# Nanobody mutations against muconolactone Delta-isomerase

A glycine sits in a helix at this site on muconolactone Delta-isomerase, leaving a stretch of backbone exposed among leucines and charged side chains. All structures here are computational predictions, and every outcome is calculated from the modelled interface rather than measured.

Target sequence: MLFHVKMIVKLPVDMDPGKAFKLKADEKELAQGLMREGKWRRLWRIAGQYANYSVFDVASVQELHDTLMQLPLFPYMEIEVNPLCRHPSSIREDDSWSNLKKAGVRRPINPRHHNYKTRPEP

Starting nanobody: EVQLVESGGGVVQPGGSLRLSCAASGFTFSNFIMSWVRQAPGKGPEWVSRIFFSGKQKYYADSVKGRFTISRDNSKNTLYLQMNSLRPEDTALYYCARWPAPAGGFSSSSQGTLVTVSS

Computed backbone of the complex, before any changes:
């Protein structure tokens, strides 16, 4: 199932910088692991905000909830979830499925992102 | 209620092997990243190993890499740690946990399993 997720991060202004650094480092490791498993398919920075738009590909609403709650920054997030389905006007093969016939080591989402190693910030 | 119950600890000579198990209940085990953590007498907790949902992505502390193997069986809600070539410095209380740890700490429902490596 596909879910569009908006995450807005609101850290306390007086949070210890060392704590903030560790939370962000752990979140990055978790997010990259989720991406390697194909569960976190899309991640974009909302320009001008400490926020992102994401697309998750998980089996259920319960799996989505469990995934989001594991994020170290979850207590500081405002989260909006919208379930998605394939749009009939879409021409992209990867808009609606997560388990295509495997053709290689990874499943490319957009080949124009070669060498773009995004380190996710929530 | 989330419950994690460790087993398989004991006393073993240096160079020996042990297999730890962690039985999980009260949550959808396959939806969570799992870890092994150990605490030696008089020391703080030390992360040992981490395993992602499907069991394909596995990570180890440098001190155990090549000697320890983490695994999971999602059909049995069970986490494992195979410990080979044990050393006296591996002596600790071993416990399983969900990862990452919440900022407010974990529930103390896990008691751990003691591993003693002595000559």
């Amino acid at each position: 199932m596909l879910f569009h997720v908006k995450m807005i991060v609101k850290l306390p202004v007086d949070m210890d910088p060392g704590k903030a650094f560790k939370l962000k480092a752990d979140e990055k490791e978790l997010a990259q692991g989720l991406m390697r498993e194909g569960k976190w398919r899309r991640l974009w920075r909302i320009a001008g905000q400490y926020a992102n738009y994401s697309v998750f590909d998980v089996a259920s609403v319960q799996e989505l909830h469990d995934t989001l709650m594991q994020l170290p920054l979850f207590p500081y997030m405002e989260i909006e979830v919208n379930p998605l389905c394939r749009h009939p006007s879409s021409i992209r093969e990867d808009d609606s499925w997560s388990n295509l016939k495997k053709a290689g080591v990874r499943r490319p989402i957009n080949p124009r992102h070669h060498n773009y190693k995004t380190r996710p910030e929530p | 209620e989330v419950q994690l119950v460790e087993s398989g600890g004991g006393v073993v000579q240096p160079g020996g092997s042990l297999r730890l198990s962690c039985a999980a209940s009260g949550f959808t085990f396959s939806n969570f990243i799992m870890s092994w953590v150990r605490q030696a007498p008089g020391k703080g907790p030390e992360w040992v190993s981490r395993i992602f949902f499907s069991g394909k992505q596995k990570y180890y502390a440098d001190s155990v890499k090549g000697r320890f193997t983490i695994s999971r069986d999602n059909s049995k809600n069970t986490l494992y740690l195979q410990m080979n070539s044990l050393r006296p410095e591996d002596t600790a209380l071993y416990y399983c946990a969900r990862w990452p740890a919440p900022a407010g700490g974990f529930s103390s429902s896990s008691q751990g399993t003691l591993v003693t490596v002595s000559s």

Residues are numbered sequentially along each chain, not by an antibody scheme. At the start, the binder's Phe52 and Gln57 lie against that target glycine, Gly33. Each round mutates the baseline, meaning the best design so far.

## Round 1: F52N/S54F/Q57Y

F52N/S54F/Q57Y is expected to be a far weaker binder than the starting design. In the baseline, the binder's Phe52 and Gln57 cover target Gly33, while its Ser54 and Gln57 hydrogen-bond to target Glu37. The variant has no reliable pose, perhaps because bulky rings replace both partners of that glutamate.

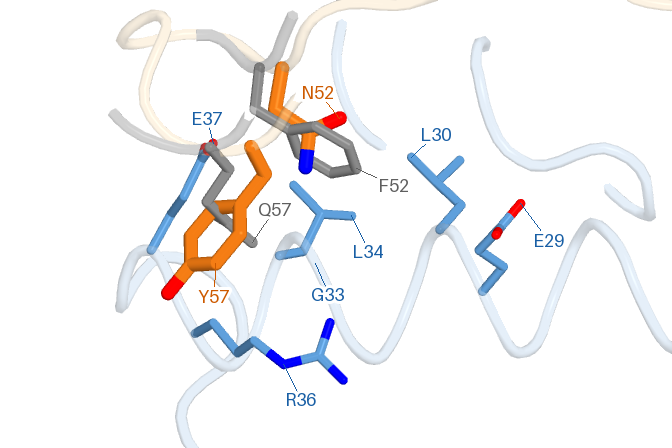
Q57Y and F52N near target Gly33, Arg36 and Glu37, with old side chains in gray, new ones in orange and target residues in blue. The close-ups each come from a single predicted structure, whose polar contacts are dashed; some don't hold up in repeat predictions, and the text doesn't count them.

## Round 2: R50K/F53W/Q57S

With R50K/F53W/Q57S, predicted binding falls sharply. Binder Arg50 originally forms a salt bridge with target Glu29, and binder Phe53 rests against the target's Leu34, Glu37 and Lys39. The variant cannot be placed with confidence. Lysine keeps the charge and serine stays polar, but both may lack the necessary reach.

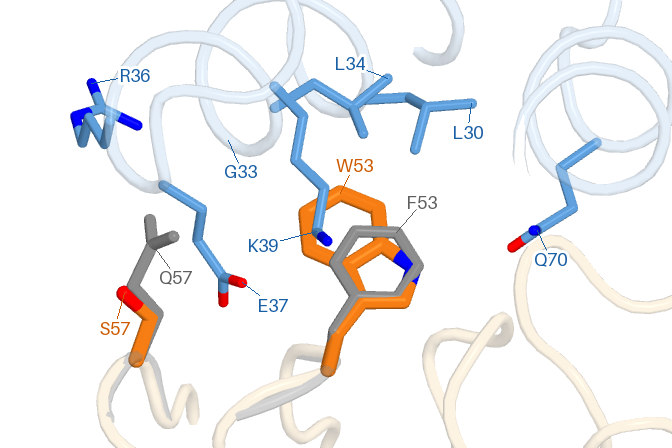
F53W and Q57S, laid onto the baseline pose near target Gly33, Glu37 and Lys39.

## Round 3: F32H/F52K/S54Y

F32H/F52K/S54Y gives a much weaker predicted binder. It replaces the binder's phenyl rings against target Asp66 and Gln70 (Phe32) and Gly33 (Phe52), along with the serine bonded to target Glu37. No dependable pose emerges, so lost packing and crowding by tyrosine are only possible explanations.

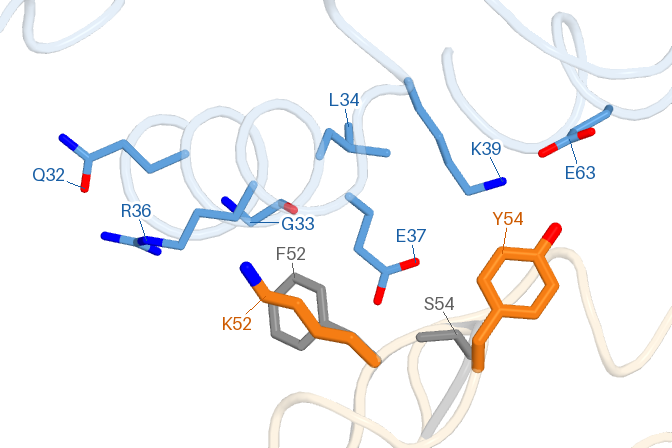
F52K and S54Y, overlaid on the baseline pose beside target Gly33, Arg36 and Glu37.

## Round 4: N31D/S54T

A far weaker binder is expected from N31D/S54T. The binder's Asn31 lies against target Glu63 and Asp66 and hydrogen-bonds to the latter. Aspartate would bring a negative charge to this acidic patch, and threonine adds a methyl group near target Glu37. Either could hurt, but the variant's pose is too uncertain to tell.

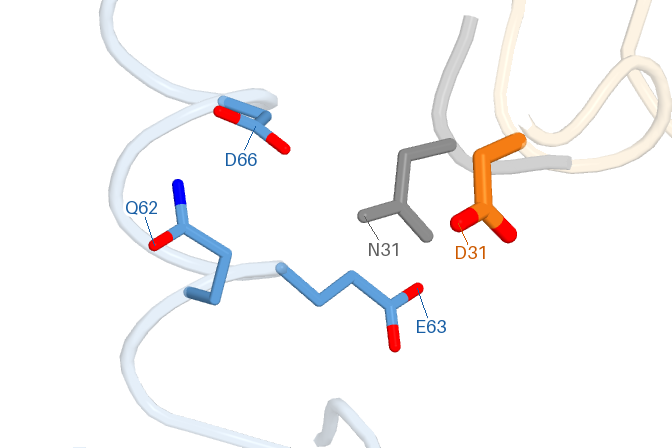
N31D with target Gln62, Glu63 and Asp66.

## Round 5: R50E/Y59A

R50E/Y59A is expected to be a weaker binder. The salt bridge from binder Arg50 to target Glu29 gives way to two neighbouring negative charges, a plausible cause of the decline. The binder also loses Tyr59's light touch on target Arg36, and its Trp99 trades packing against target Asp26 for Gln70.

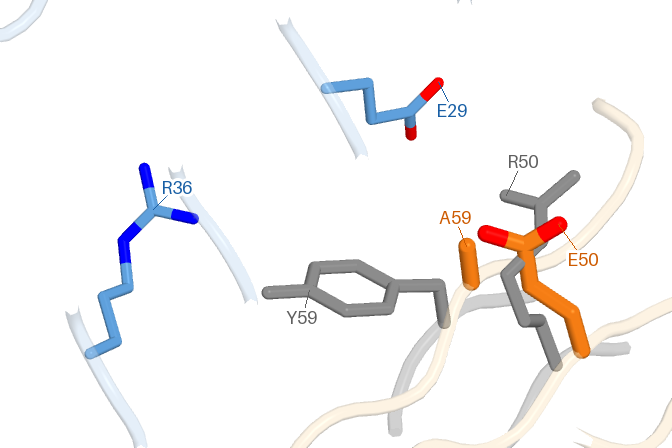
R50E and Y59A with target Glu29 and Arg36.

## Round 6: F52T/S54G

Modelled binding is much weaker after F52T/S54G. The binder gives up its ring over target Gly33 and a hydroxyl bonded to target Glu37, and no convincing pose remains. A flat ring can lie close against a helix where glycine leaves room, and threonine is probably too small to fill that space.

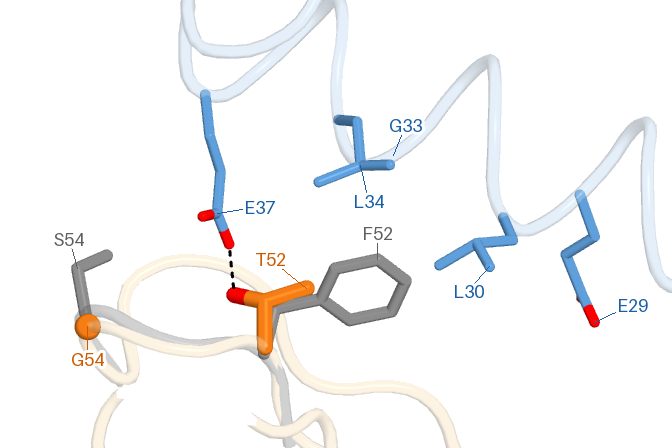
F52T and S54G near target Leu30, Gly33 and Glu37.

## Round 7: I33L/F53R

I33L/F53R is predicted to bind far more weakly. In the baseline, binder Ile33 meets target Leu30, and its backbone hydrogen-bonds to target Gln70. Leucine branches differently, and arginine would put a long cation where the binder's Phe53 touches target Lys39. Without a trustworthy pose, neither explanation can be checked.

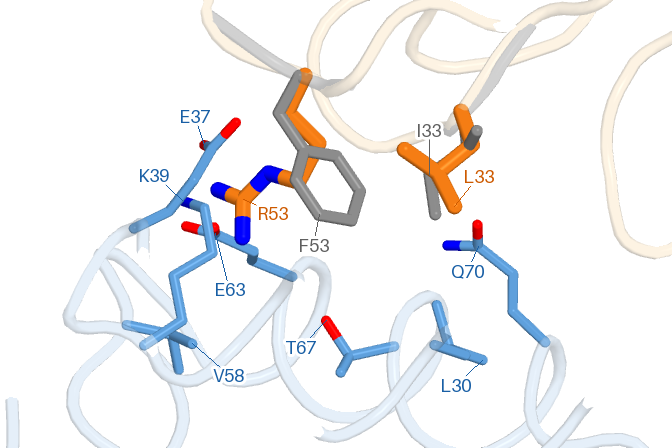
F53R and I33L, laid onto the baseline pose near target Leu30, Lys39 and Gln70.

## Round 8: F52V/F53R/Y59K

The prediction for F52V/F53R/Y59K is a much weaker binder. Two adjacent binder rings that cover the target's Gly33, Leu34, Glu37 and Lys39 disappear, as does a tyrosine that grazes target Arg36. The variant's placement is unresolved. Losing the rings seems the likelier cause, since they make the more substantial contacts.

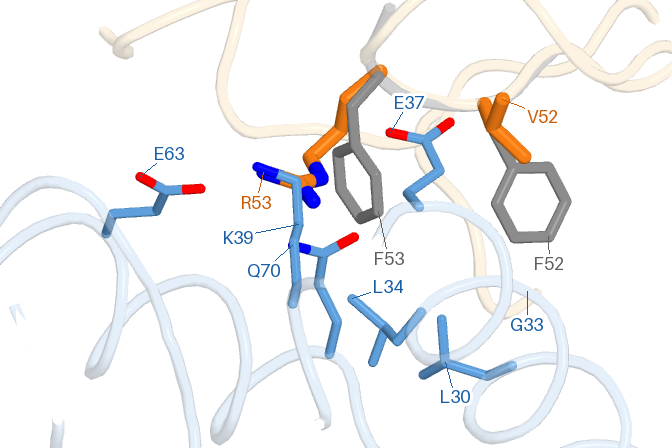
F53R and F52V, overlaid on the baseline pose by target Gly33, Leu34 and Lys39.

## Round 9: I33V/R50L/F52L

I33V/R50L/F52L brings a large drop in expected binding. Leucine cannot reproduce the salt bridge from binder Arg50 to target Glu29, and the other mutations shrink the side chains facing target Leu30 and Gly33. The lack of a credible pose suggests that hydrophobic character alone does not satisfy this helix.

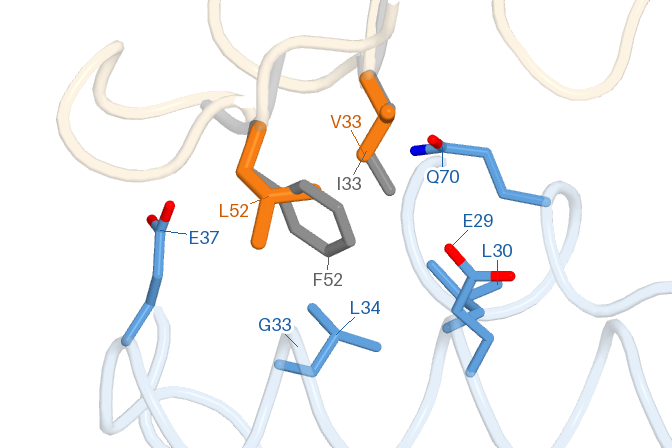
F52L and I33V, superimposed on the baseline pose near target Glu29, Leu30 and Gly33.

## Round 10: F53K/P100V

F53K/P100V is expected to bind about as well as the baseline, which remains the starting design. In place of ring packing, binder Lys53 makes a salt bridge to target Glu63, a hydrogen bond to Thr67 and a backbone hydrogen bond to Glu37. Binder Val100 only brushes target Met69, whereas proline rests on Gln70.

Elsewhere, the binder's Phe52 gains contact with target Glu37 and its Trp99 with target Gln70, but its Gln57 loses the bond to Glu37. Gains and losses appear to cancel.

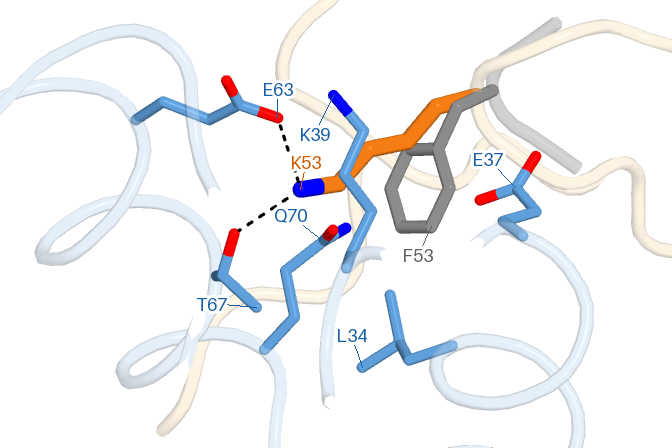
F53K among target Glu37, Lys39, Glu63 and Thr67.

## Round 11: Y59K/G104S

Y59K/G104S is expected to be a stronger binder and becomes the baseline. Where tyrosine only skims target Arg36, binder Lys59 lies against target Glu29 and forms a salt bridge with it. Binder Ser104, like the glycine it replaces, has no lasting target contact.

The new charge pair is the likely benefit, although the mutations are not tested separately. Y59K also appears in round 8, where it presumably cannot make up for replacing both phenylalanines.

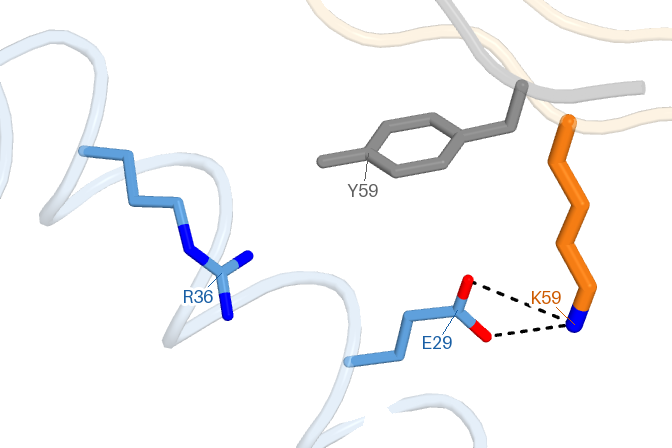
Y59K with target Glu29 and Arg36.

## Round 12: P100T/S107T

Predicted binding strengthens with P100T/S107T, and both mutations carry forward. Binder Pro100 has only a faint contact with target Gln70 in this baseline, and Thr100 has a similarly faint one with target Met69. Binder position 107 makes no steady contact before or after. The contacts do not explain the gain.

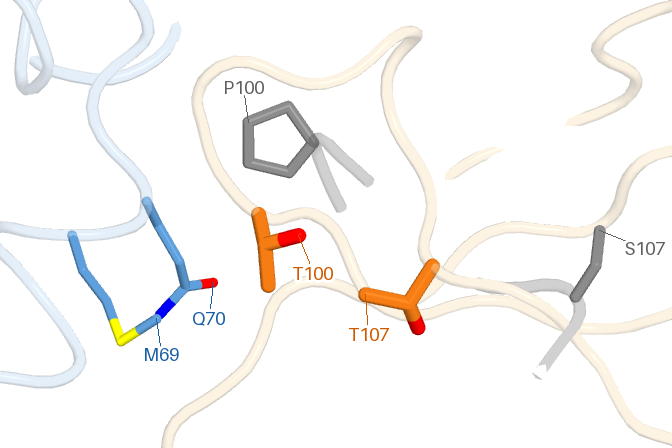
P100T and S107T, shown with target Met69 and Gln70.

## Round 13: T28I/F53H/A103I

T28I/F53H/A103I is expected to be a far stronger binder and is the new baseline. Binder His53 keeps the contact with target Lys39 but drops those with Leu34 and Glu37. The binder's Ile28 just reaches target Gln62, and its Ile103 finds no consistent partner.

Binder Lys59 picks up packing against target Glu29 again. At target Gln70, binder Asn31 loses its backbone hydrogen bond, while binder Trp99 exchanges its packing and its bond to the target backbone for a bond through its own backbone. A smaller, more polar ring at position 53 may suit the charged surroundings, but the contacts do not readily account for so large a gain.

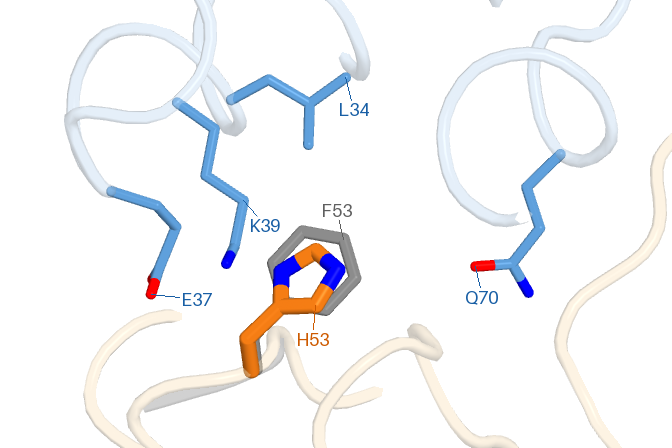
F53H with target Leu34, Glu37, Lys39 and Gln70.

## Round 14: F32M/F52I/Q57W

F32M/F52I/Q57W makes a far weaker predicted binder. By now binder Phe52 spans target Leu30, Gly33 and Glu37, while binder Gln57 hydrogen-bonds to Glu37 and the Gly33 backbone. The variant has no reliable placement, possibly because isoleucine lacks the flat face and tryptophan cannot match the amide's hydrogen bonding.

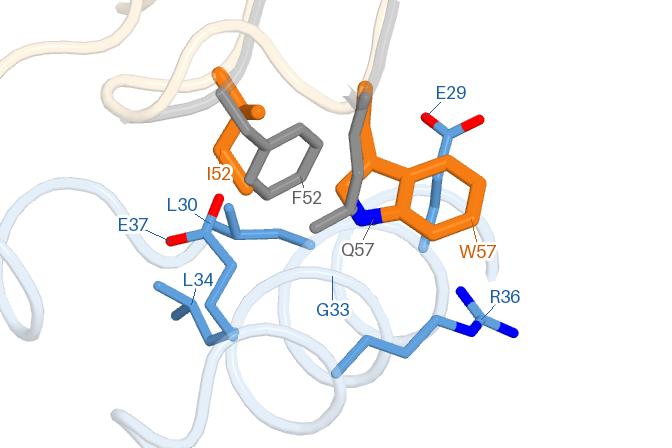
F52I and Q57W near target Leu30, Gly33, Arg36 and Glu37.

## Round 15: H53F/K59Y

H53F/K59Y, which restores two starting residues, is expected to be a much weaker binder. Binder Phe53 regains target Leu34 and Glu37, but binder Tyr59 merely grazes target Glu29 and Arg36, with no salt bridge. The backbone bond to target Gln70 passes from binder Trp99 back to Asn31, and the binder's Phe52 and Ala101 lose target Glu37 and Pro72, respectively.

Since the other accepted mutations remain, His53, Lys59 or both evidently matter. Broader packing at one position does not guarantee a better interface.

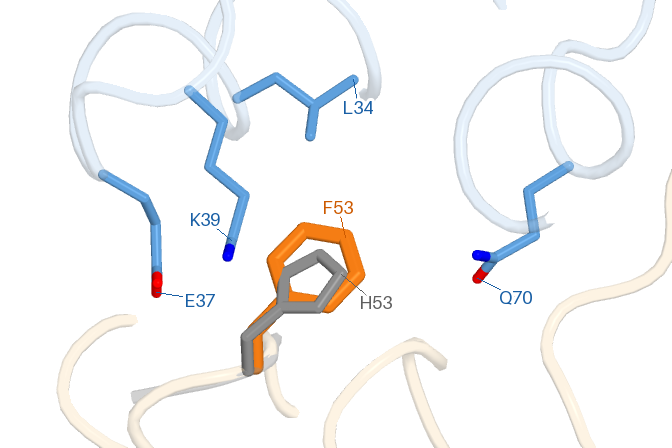
H53F beside target Leu34, Glu37 and Lys39.

## Round 16: F32Q/W99A

A weaker binder is predicted for F32Q/W99A. Binder Gln32 stays against target Gln70 and adds a hydrogen bond, but no longer reaches Asp66. Binder Ala99 keeps neither of tryptophan's contacts, with target Leu30 and Gln70, and binder Ala101 leaves target Pro72. New packing by the binder's Arg50, Gln57 and Thr100, on target Leu30, Glu37 and Gln70 respectively, may soften the loss.

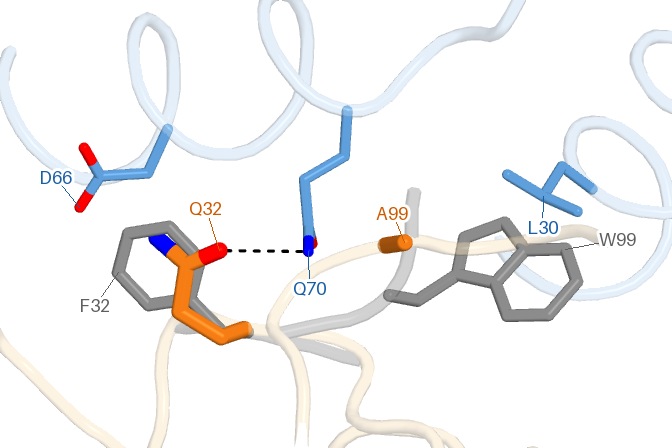
F32Q and W99A with target Leu30, Asp66 and Gln70.

## Round 17: F52I/W99V

F52I/W99V is expected to bind far more weakly. Both of the binder's original rings touch target Leu30, and with smaller, branched replacements no clear pose is found. The nanobody keeps a pose without Trp99 in round 16, so losing Phe52 may be the greater problem.

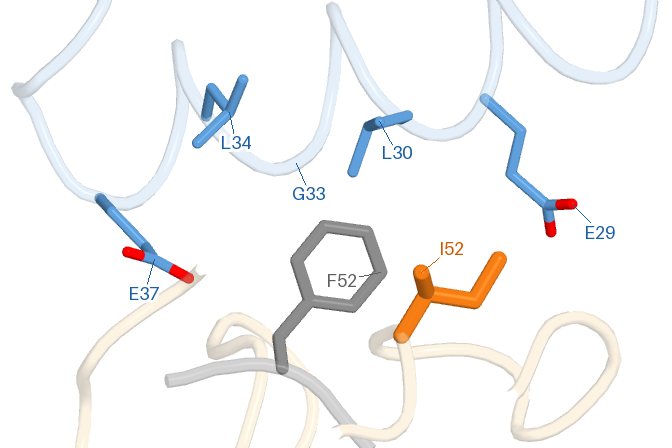
F52I near target Leu30, Gly33 and Glu37.

## The resulting design

The best design comes from round 13 and carries T28I/F53H/Y59K/P100T/A103I/G104S/S107T. It is expected to be a far stronger binder than the start, and its interface is predicted with confidence.

Final sequence: EVQLVESGGGVVQPGGSLRLSCAASGFIFSNFIMSWVRQAPGKGPEWVSRIFHSGKQKKYADSVKGRFTISRDNSKNTLYLQMNSLRPEDTALYYCARWTAPISGFTSSSQGTLVTVSS

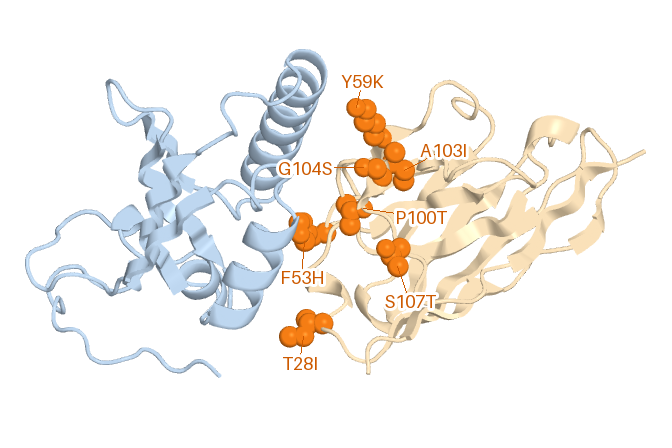
The whole final complex, with the target in pale blue, the binder in pale orange and side chains that differ from the start as orange spheres.

## What this target wants from a binder

The predictions favor a flat aromatic ring at binder position 52, covering target Gly33 and reaching Leu30 and Glu37. Beside it, they favor the binder's small Ser54 and longer Gln57 as hydrogen-bond partners for target Glu37. Every variant that replaces one of these three lacks a reliable pose, though each carries more than one mutation.

Around this core, the models prefer positive side chains at binder positions 50 and 59, facing target Glu29, and hydrophobic ones, Ile33 and Trp99, against target Leu30. The binder's Asn31 and Phe32 cover the target helix bearing Glu63, Asp66 and Gln70, and its Ala101 meets target Pro72. Binder position 53 allows some variety: histidine appears in the best design, and lysine in a variant with essentially unchanged predicted binding.

With the same caution about combined mutations, the predictions argue against acidic side chains facing target Glu29 or Asp66, bulky rings at binder positions 54 and 57, and smaller replacements for the binder's Phe52 or Trp99.